Reading an antibody interface on a Lactobacillus helix-turn-helix protein

A lysine sits in the loop at the very start of this target, offering a long, greasy stalk and a charged tip to whatever comes near. It belongs to the HTH crp-type domain-containing protein from Lactobacillus, and the sequence here may be just one domain of it. The binder is an antibody Fv. Nothing here is measured: every structure and effect comes from prediction.

Target: MISKIVTSIPVTYDTFHKPGLNMIQCLILQLINTYDDGIGTEVSNKVIANFFSISTRTVSRSISKLEKLKYISTIYDRNKAIRIIHVLEEE

Starting Fv: VH: EVKLDETGGGLVQPGRPMKLSCVASGFTFRKFWMNWVRQSPEKGLEWVAQIKNKNNNYETYYSDSVKGRFTISRDDSKSSVYLQMNNLRVEDMGIYYCTGGGQFGSYWGQGTSVTVSS VL: DVVMTQTPLSLPVSLGDQASISCRSSQSLLGIDGNTYLRWYLQKPGQSPKVLIYKASNRASGVPDRFSGSGSGTDFTLKISRVEAEDLGVYFCSQSVNYPYTFGGGTKLEIK

A model of the two together, with the target as the first chain:
Amino acid sequence: MISKIVTSIPVTYDTFHKPGLNMIQCLILQLINTYDDGIGTEVSNKVIANFFSISTRTVSRSISKLEKLKYISTIYDRNKAIRIIHVLEEE
Amino acid sequence: EVKLDETGGGLVQPGRPMKLSCVASGFTFRKFWMNWVRQSPEKGLEWVAQIKNKNNNYETYYSDSVKGRFTISRDDSKSSVYLQMNNLRVEDMGIYYCTGGGQFGSYWGQGTSVTVSS
Amino acid sequence: DVVMTQTPLSLPVSLGDQASISCRSSQSLLGIDGNTYLRWYLQKPGQSPKVLIYKASNRASGVPDRFSGSGSGTDFTLKISRVEAEDLGVYFCSQSVNYPYTFGGGTKLEIK
């Protein structure tokens, strides 16, 4: 049985060959892909940080870099205090 | 408007194969995970199979009752998902729906009927 | 497998009544991302299921205010504040937290 608890991520050659990203940034993007089923994901920095055993500061910086380079977009719903991450298609 | 249109059902003898198709429109098909769900009077609604998107390597998942006999696939260029059903059994009969276009269960097609008659 | 138990199996009502349908899961439907993967559907005669509620309490687009979902963990309720004729049919719940995804057995809402 496979659950919504993500314990592994699939990786390929393309996973690690994203222009402008270092290794952990590529892995963070791939983890976000496992949560984004087409409508975006509310996955938190804490969940990402725990998966890789890294600080939430490192995750936050990586998310900012991914957004700056247009790998993701984020929408913040102030009323619900939630962040929604959409993985953008590569050109 | 989201639209899902299943085809390919009909009458089939036990042990024979059948392939179902589902054509999607009104959403960016290639981004979404897609599922097949079947419905029978005896067992109600049963999830059958799922195929993930390209970013998740098109990974597939199956219920135990169909594992090894059924294969889900997709063609993003045609906005289509398929279910190849081999070695059909009487217990496989029912109405087969494709569902997706959001999270699981967000949109459903009209269904296609599969009758397995000995 | 996560077992989804609906009660009642049949719910006769008069138009304008409040209706309440229960769905109980054998395991928590709370995902690691903090979302509850519980959906409610209505299947009208001769039609496919249509989503009413997602994430336990969020109304899908076009679903009237008289429908509300509540609950958390393993116990969930769908309420219809004033039943109308168009609300008749079979209601299902589902979970999508663990494979295989599973459905409740259904609750038929019908006129007394």

H: and L: mark heavy and light chain residues, and target residues have no prefix. Numbering runs sequentially along each chain, without an antibody scheme. Each design is compared with the parent, the best design up to that point.

At the start, L:Y37 and L:V97 rest against the lysine, K4, while L:I32 covers I5 and Y35. H:W33, H:F32 and H:Q103 meet the loop from D37 to I39, and H:N55 and H:N56 sit at the helical N33. Salt bridges join H:R30 to E89 and L:K55 to E42.

1. The combination of H:W33Y, L:S96W and L:V97W is computed to be strongly unfavorable. In the parent, H:W33 lies against D37, L:S96 grazes K4, and L:V97 pairs its backbone with that of K4. The variant has no reliable placement on the target, so its contacts are unknown. Two adjacent tryptophans may crowd CDR-L3, though the smaller ring in CDR-H1 could matter too.

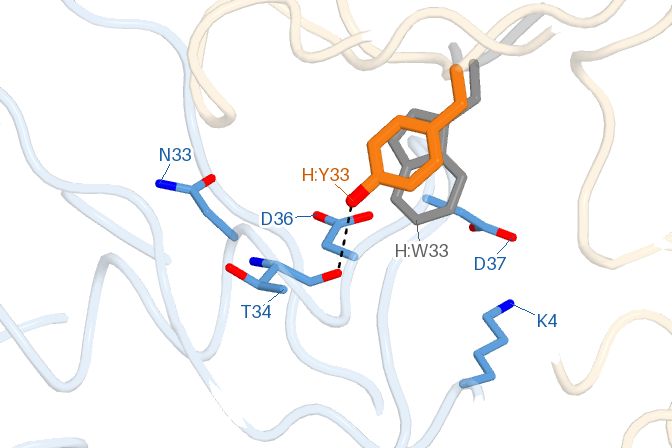
H:W33Y, with the old side chain in gray, the new one in orange, and target residues including K4, T34, D36 and D37 in blue. Only one of the repeated predictions is pictured each time, with dashes for its possible hydrogen bonds; only those that persist from model to model count as bonds in the text.

2. With H:K31F, H:N57D and L:S96L, the computed effect is neutral. H:F31 turns a glancing contact into packing on E89 and adds a backbone hydrogen bond with G38. H:D57 only brushes T12, L:L96 drifts from K4 toward M1 and I2, and L:Y37 loses its contact with K4. Gains and losses may cancel, and the parent stays.

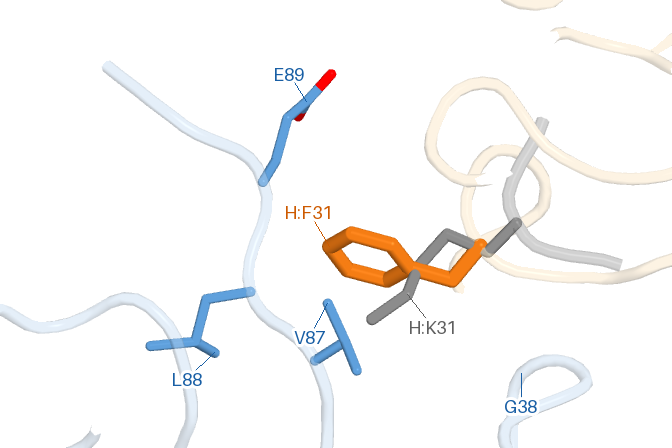
H:K31F beside target G38, V87, L88 and E89.

3. H:R30N, H:N56Y and L:V97I together are computed to be very unfavorable. No trustworthy complex emerges, but each mutation alters an existing contact. H:R30N gives up the charge that pairs with E89, H:N56Y replaces an amide bonded to the N33 backbone with a bulky ring, and L:V97I adds a carbon beside K4. Any of them could be responsible.

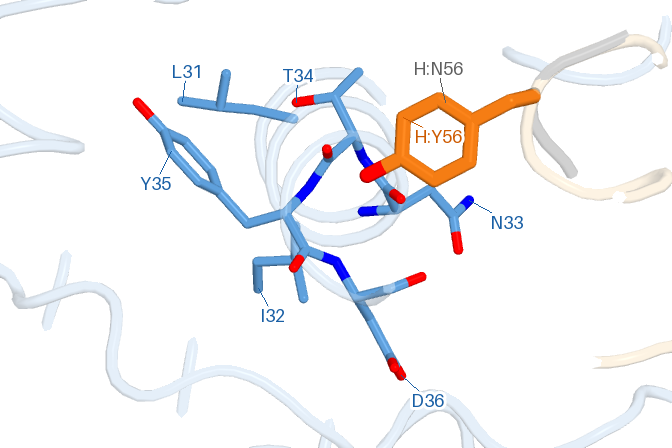
H:N56Y laid onto the parent's pose, near target N33, T34, Y35 and D36.

4. Next come H:F32Y, H:W33R and L:N35Q, a set computed to be unfavorable. In the parent, H:F32 covers G38 and I39, H:W33 meets D37, and L:N35 just reaches E42. Arginine looks like a natural partner for an aspartate, but the variant's position is too uncertain to show any salt bridge. A flexible, charged side chain may be a poor substitute for a flat ring here.

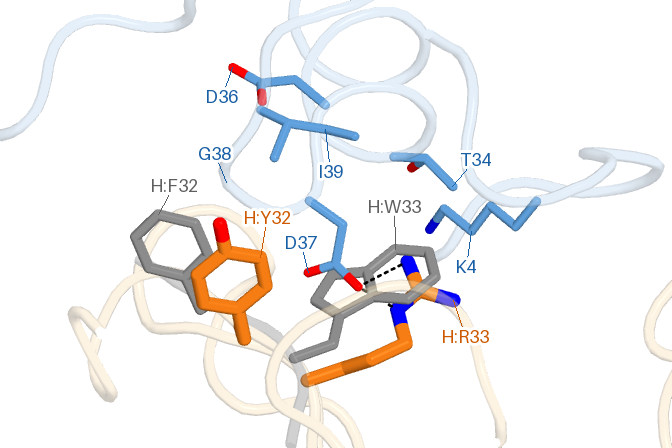
H:W33R and H:F32Y with target K4, T34 and the stretch from D36 to I39.

5. Combining H:N55A, H:G101N, L:I32S and L:Y99F is computed to be favorable. Where isoleucine only packs against I5 and Y35, L:S32 keeps the I5 contact and hydrogen bonds to Y35 and the backbones of K4 and V6. A small polar residue plausibly lets CDR-L1 approach that exposed main chain. L:F99, in place of a tyrosine with no stable contact, packs against M1 and S3 and pairs with the M1 backbone.

On the heavy chain, H:A55 stays against N33 and adds a bond from its backbone to Q30, while H:N101 reaches D37 with a hydrogen bond that glycine does not make. Elsewhere, H:W33 gains T34, H:Y61 gains M1, and L:V97 pairs with the S3 backbone. The credit cannot be divided, and all four mutations pass into the new parent.

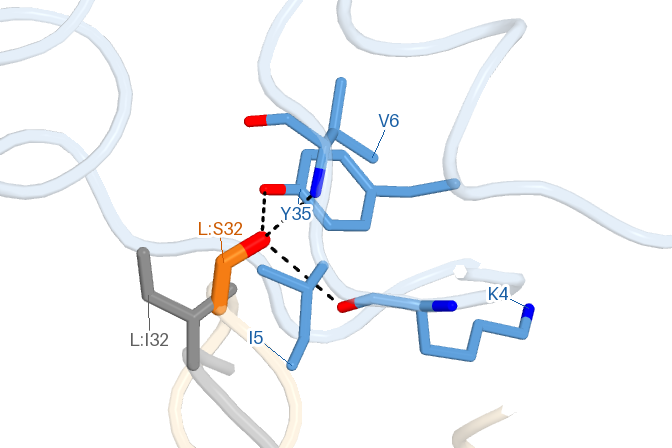
L:I32S next to target K4, I5, V6 and Y35.

6. The set H:A55I, H:N56T, L:S57T and L:Y101N is computed to be unfavorable. H:I55 still meets N33 but loses the bond to Q30, and H:T56 no longer bonds to the N33 backbone. Two branched side chains may fit poorly against this helix. L:N101 trades the tyrosine's packing and hydrogen bond at S3 for contact with M1, while L:57 stays clear of the target. H:Q50 gains a bond to M1, but H:W33, H:Y61 and L:S32 each lose a contact.

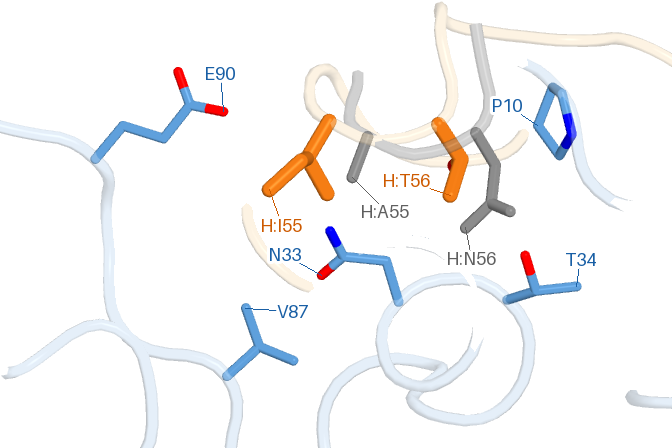
H:A55I and H:N56T near target P10, N33 and T34.

7. For H:W33N, H:N101D, L:N35T and L:F99Y, the result is computed to be strongly unfavorable. The parent's tryptophan spans K4, T34, D36 and D37 and bonds to the D37 backbone, whereas H:N33 hardly reaches D37. H:D101 loses its bond to D37, as might be expected between like charges. L:T35 loses the bond to E42, L:Y99 keeps only S3, and H:Y61 also leaves M1. Losing the broad indole surface is a likely contributor.

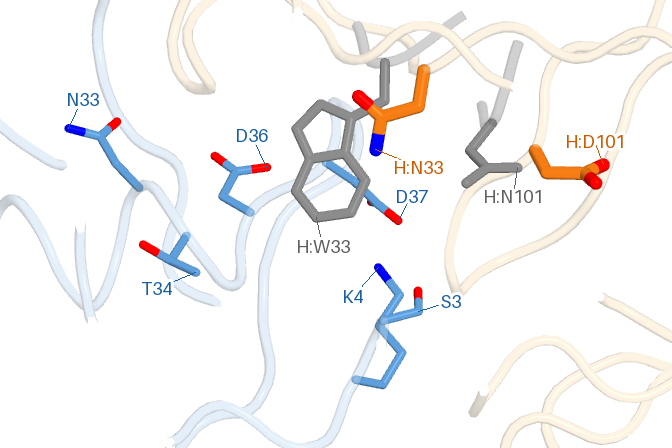
H:W33N and H:N101D with target K4, T34, D36 and D37.

8. Four light chain mutations, L:S32I, L:Y37P, L:S57G and L:S96T, are computed to make little difference. L:I32 keeps I5 but drops the serine's hydrogen bonds, L:P37 leaves K4, and neither L:G57 nor L:T96 holds a contact. The H:Y61 contact with M1, the L:N35 bond to E42 and the L:V97 bond to S3 also disappear. The contacts do not explain so mild an outcome, which warns against treating L:S32 or L:Y37 as essential. The parent is retained.

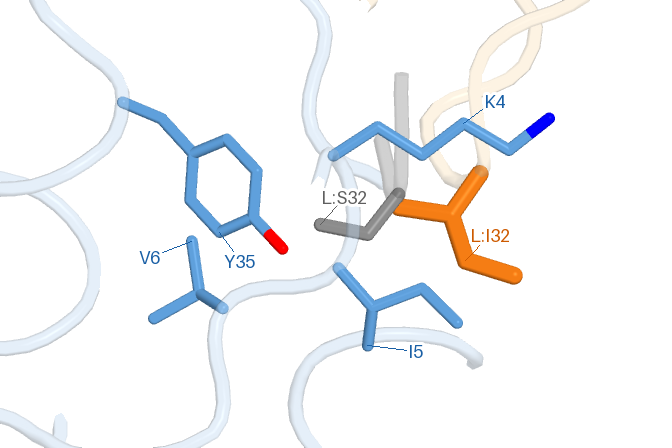
L:S32I beside target K4, I5, V6 and Y35.

9. Introducing H:N53E, H:G102A, L:G31D and L:Y37F is computed to be highly unfavorable, and leaves no dependable pose. In the parent, H:N53 skims D36, H:G102 skims I39, L:G31 lies near K4 and I5, and L:Y37 rests on K4. Glutamate could be repelled by D36, and replacing two glycines could restrict the shapes their loops can take.

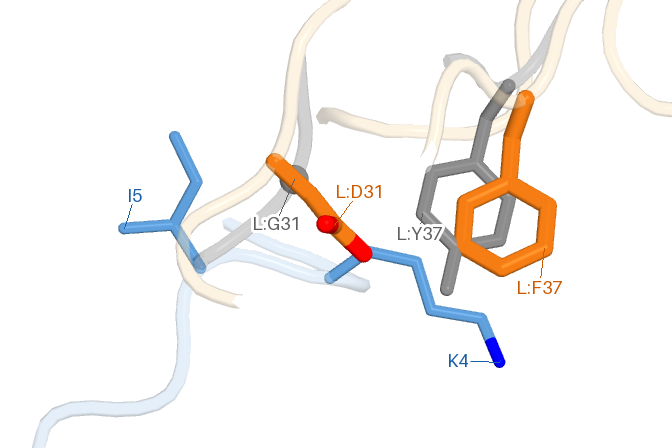
L:Y37F and L:G31D laid onto the parent's pose, with target K4 and I5.

10. H:N101G, L:S32P and L:F99Y are jointly computed to be unfavorable. H:G101 gives up the hydrogen bond to D37. L:P32 packs against K4, I5 and Y35 but, with neither a hydroxyl nor a backbone NH, makes none of the serine's bonds. L:Y99 slips off M1, and the contacts of H:Y61 with M1, L:Y37 with K4 and L:V97 with S3 go too. Since design 8 tolerates losing the serine, its bonds alone probably do not account for this.

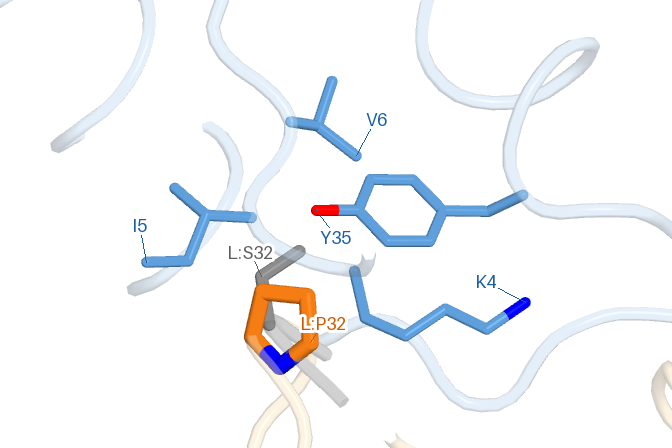
L:S32P against target K4, I5, V6 and Y35.

11. The design carrying H:N53Y, H:N101K, L:G31E and L:N98D is computed to be sharply unfavorable. Lysine might seem suited to D37, the partner of H:N101, and two acids might seem suited to the region around K4, which L:G31 and L:N98 border. Yet no credible arrangement appears. The added bulk, including a tyrosine near D36, may outweigh any attraction between charges.

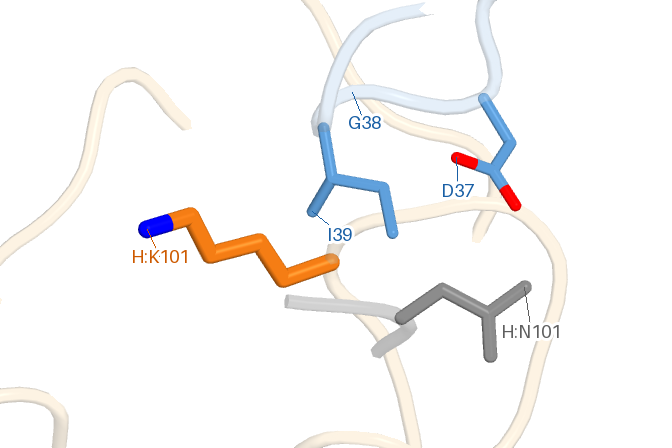
H:N101K laid onto the parent's pose, beside target D37, G38 and I39.

12. Taken together, H:W33G, H:N56D and L:Y37E are computed to be very unfavorable, with the binder's placement unresolved. The mutations remove the indole between K4 and D37 and the ring resting on K4. They also replace the amide at the N33 backbone with a carboxylate, which cannot normally donate a hydrogen bond. Both packing and polar fit probably suffer.

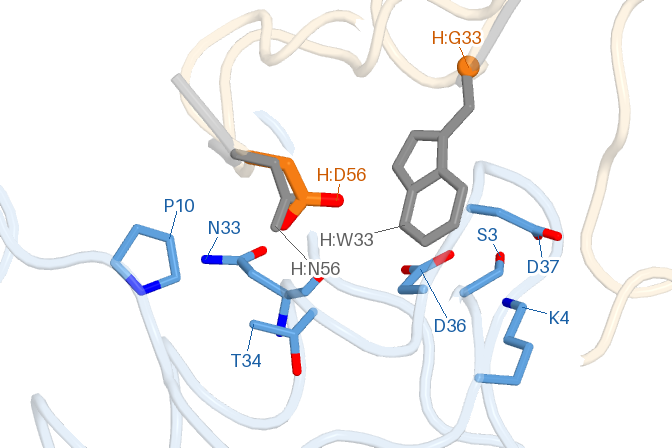
H:W33G and H:N56D laid onto the parent's pose, with target K4, N33, T34, D36 and D37.

13. The effect of L:L30Y, L:G31N and L:S57F is computed to be strongly unfavorable. No convincing pose remains, although in the parent L:L30 and L:G31 only graze the N-terminal loop and L:S57 makes no lasting contact. The contacts say little about why. With aspartate, glutamate and asparagine all appearing in such designs, L:31 may need glycine's small size or backbone freedom.

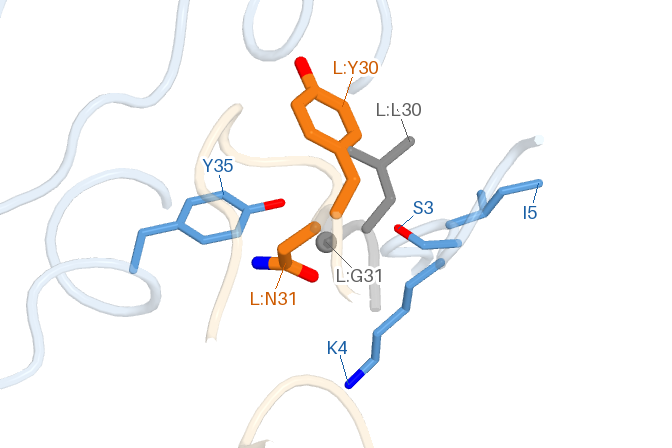
L:G31N and L:L30Y near target S3, K4, I5 and Y35.

14. H:T28S, L:N35T and L:N98W are computed to be favorable as a group. Where asparagine only skirts the N-terminus, L:W98 packs against I2 and I5, a sensible match of a large ring with two hydrophobic side chains. H:S28 makes a hydrogen bond to E89 that threonine does not, and L:T35 preserves the bond to E42, unlike in design 7. In addition, L:S32 packs against Y35, L:D33 bonds to T41, and L:Y54 meets I39. None of the three mutations is tested alone, and all join the new parent.

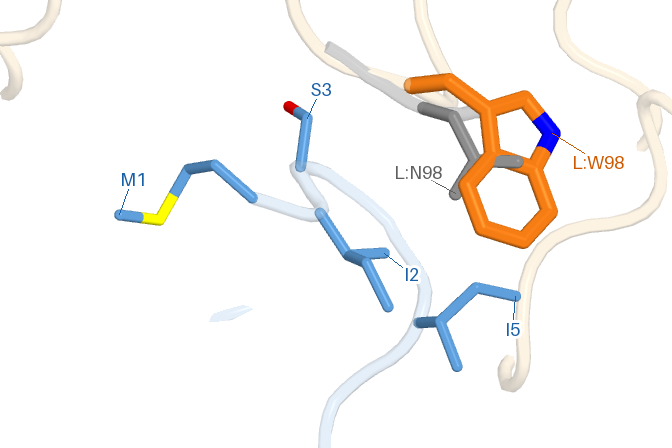
L:N98W with target M1, I2, S3 and I5.

15. Applying H:W33N, H:N101S, L:N58Y and L:F99Y is computed to be strongly unfavorable. H:N33 again reduces the tryptophan's broad footprint to a light touch on D37. The other sites look unharmed. H:S101 packs against D37, which asparagine only grazes in this parent, and L:Y99 keeps the phenylalanine's contacts. L:Y58 swaps a hydrogen bond to K80 for packing there and a bond to D77. That makes the missing tryptophan the leading suspect.

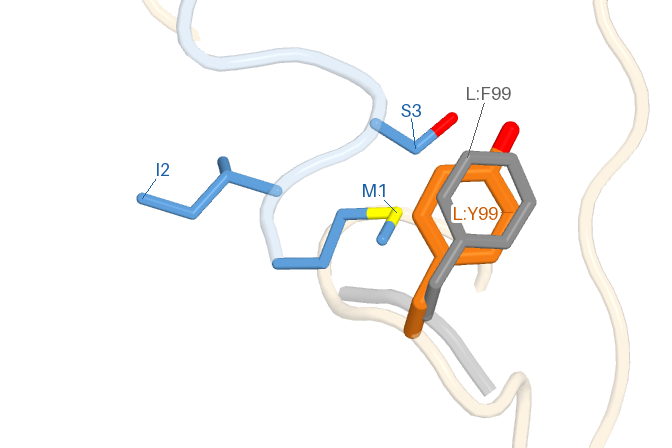
L:F99Y beside target M1, I2 and S3.

The best design overall is design 14, which carries H:T28S, H:N55A, H:G101N, L:I32S, L:N35T, L:N98W and L:Y99F. It is computed to be far more favorable than the start, with moderate confidence in the predicted interface.

Final Fv: VH: EVKLDETGGGLVQPGRPMKLSCVASGFSFRKFWMNWVRQSPEKGLEWVAQIKNKANNYETYYSDSVKGRFTISRDDSKSSVYLQMNNLRVEDMGIYYCTGNGQFGSYWGQGTSVTVSS VL: DVVMTQTPLSLPVSLGDQASISCRSSQSLLGSDGTTYLRWYLQKPGQSPKVLIYKASNRASGVPDRFSGSGSGTDFTLKISRVEAEDLGVYFCSQSVWFPYTFGGGTKLEIK

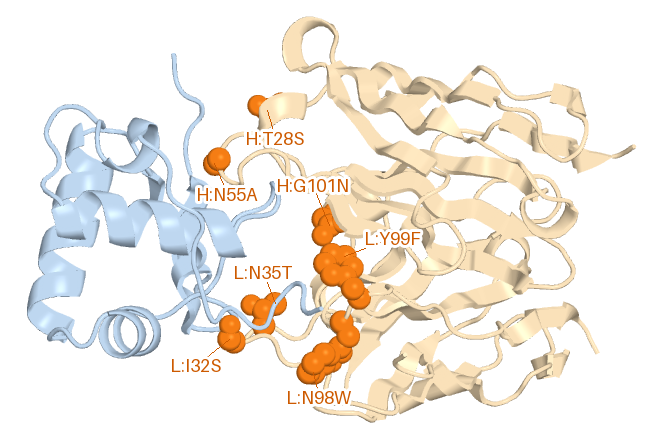
The final complex, with the target in pale blue, the binder in pale orange, and side chains that differ from the start as orange spheres.

So what does this target want? The predictions favor a binder that follows the N-terminal loop from M1 to V6, pairing with its backbone and covering its hydrophobic side chains. Here that means valine at L:97, tryptophan at L:98, phenylalanine at L:99 and tyrosine at L:101. Serine at L:32 adds hydrogen bonds, though isoleucine is tolerated in one combination.

They also favor tryptophan at H:33, spanning K4, T34, D36 and D37, with a small residue at H:55 and an amide at H:56 against N33. Nonpolar surfaces such as H:F32 and L:Y54 cover I39. At the rim, polar partners fit: H:S28 for E89, L:T35 and L:K55 for E42, and L:S57 and L:N58 for K80.

The predictions argue against replacing H:W33 or L:G31, enlarging L:V97, putting acids beside D36 and D37, and adding a charge simply because its opposite is nearby. Every design changes several residues at once, so these preferences are inferences from combinations.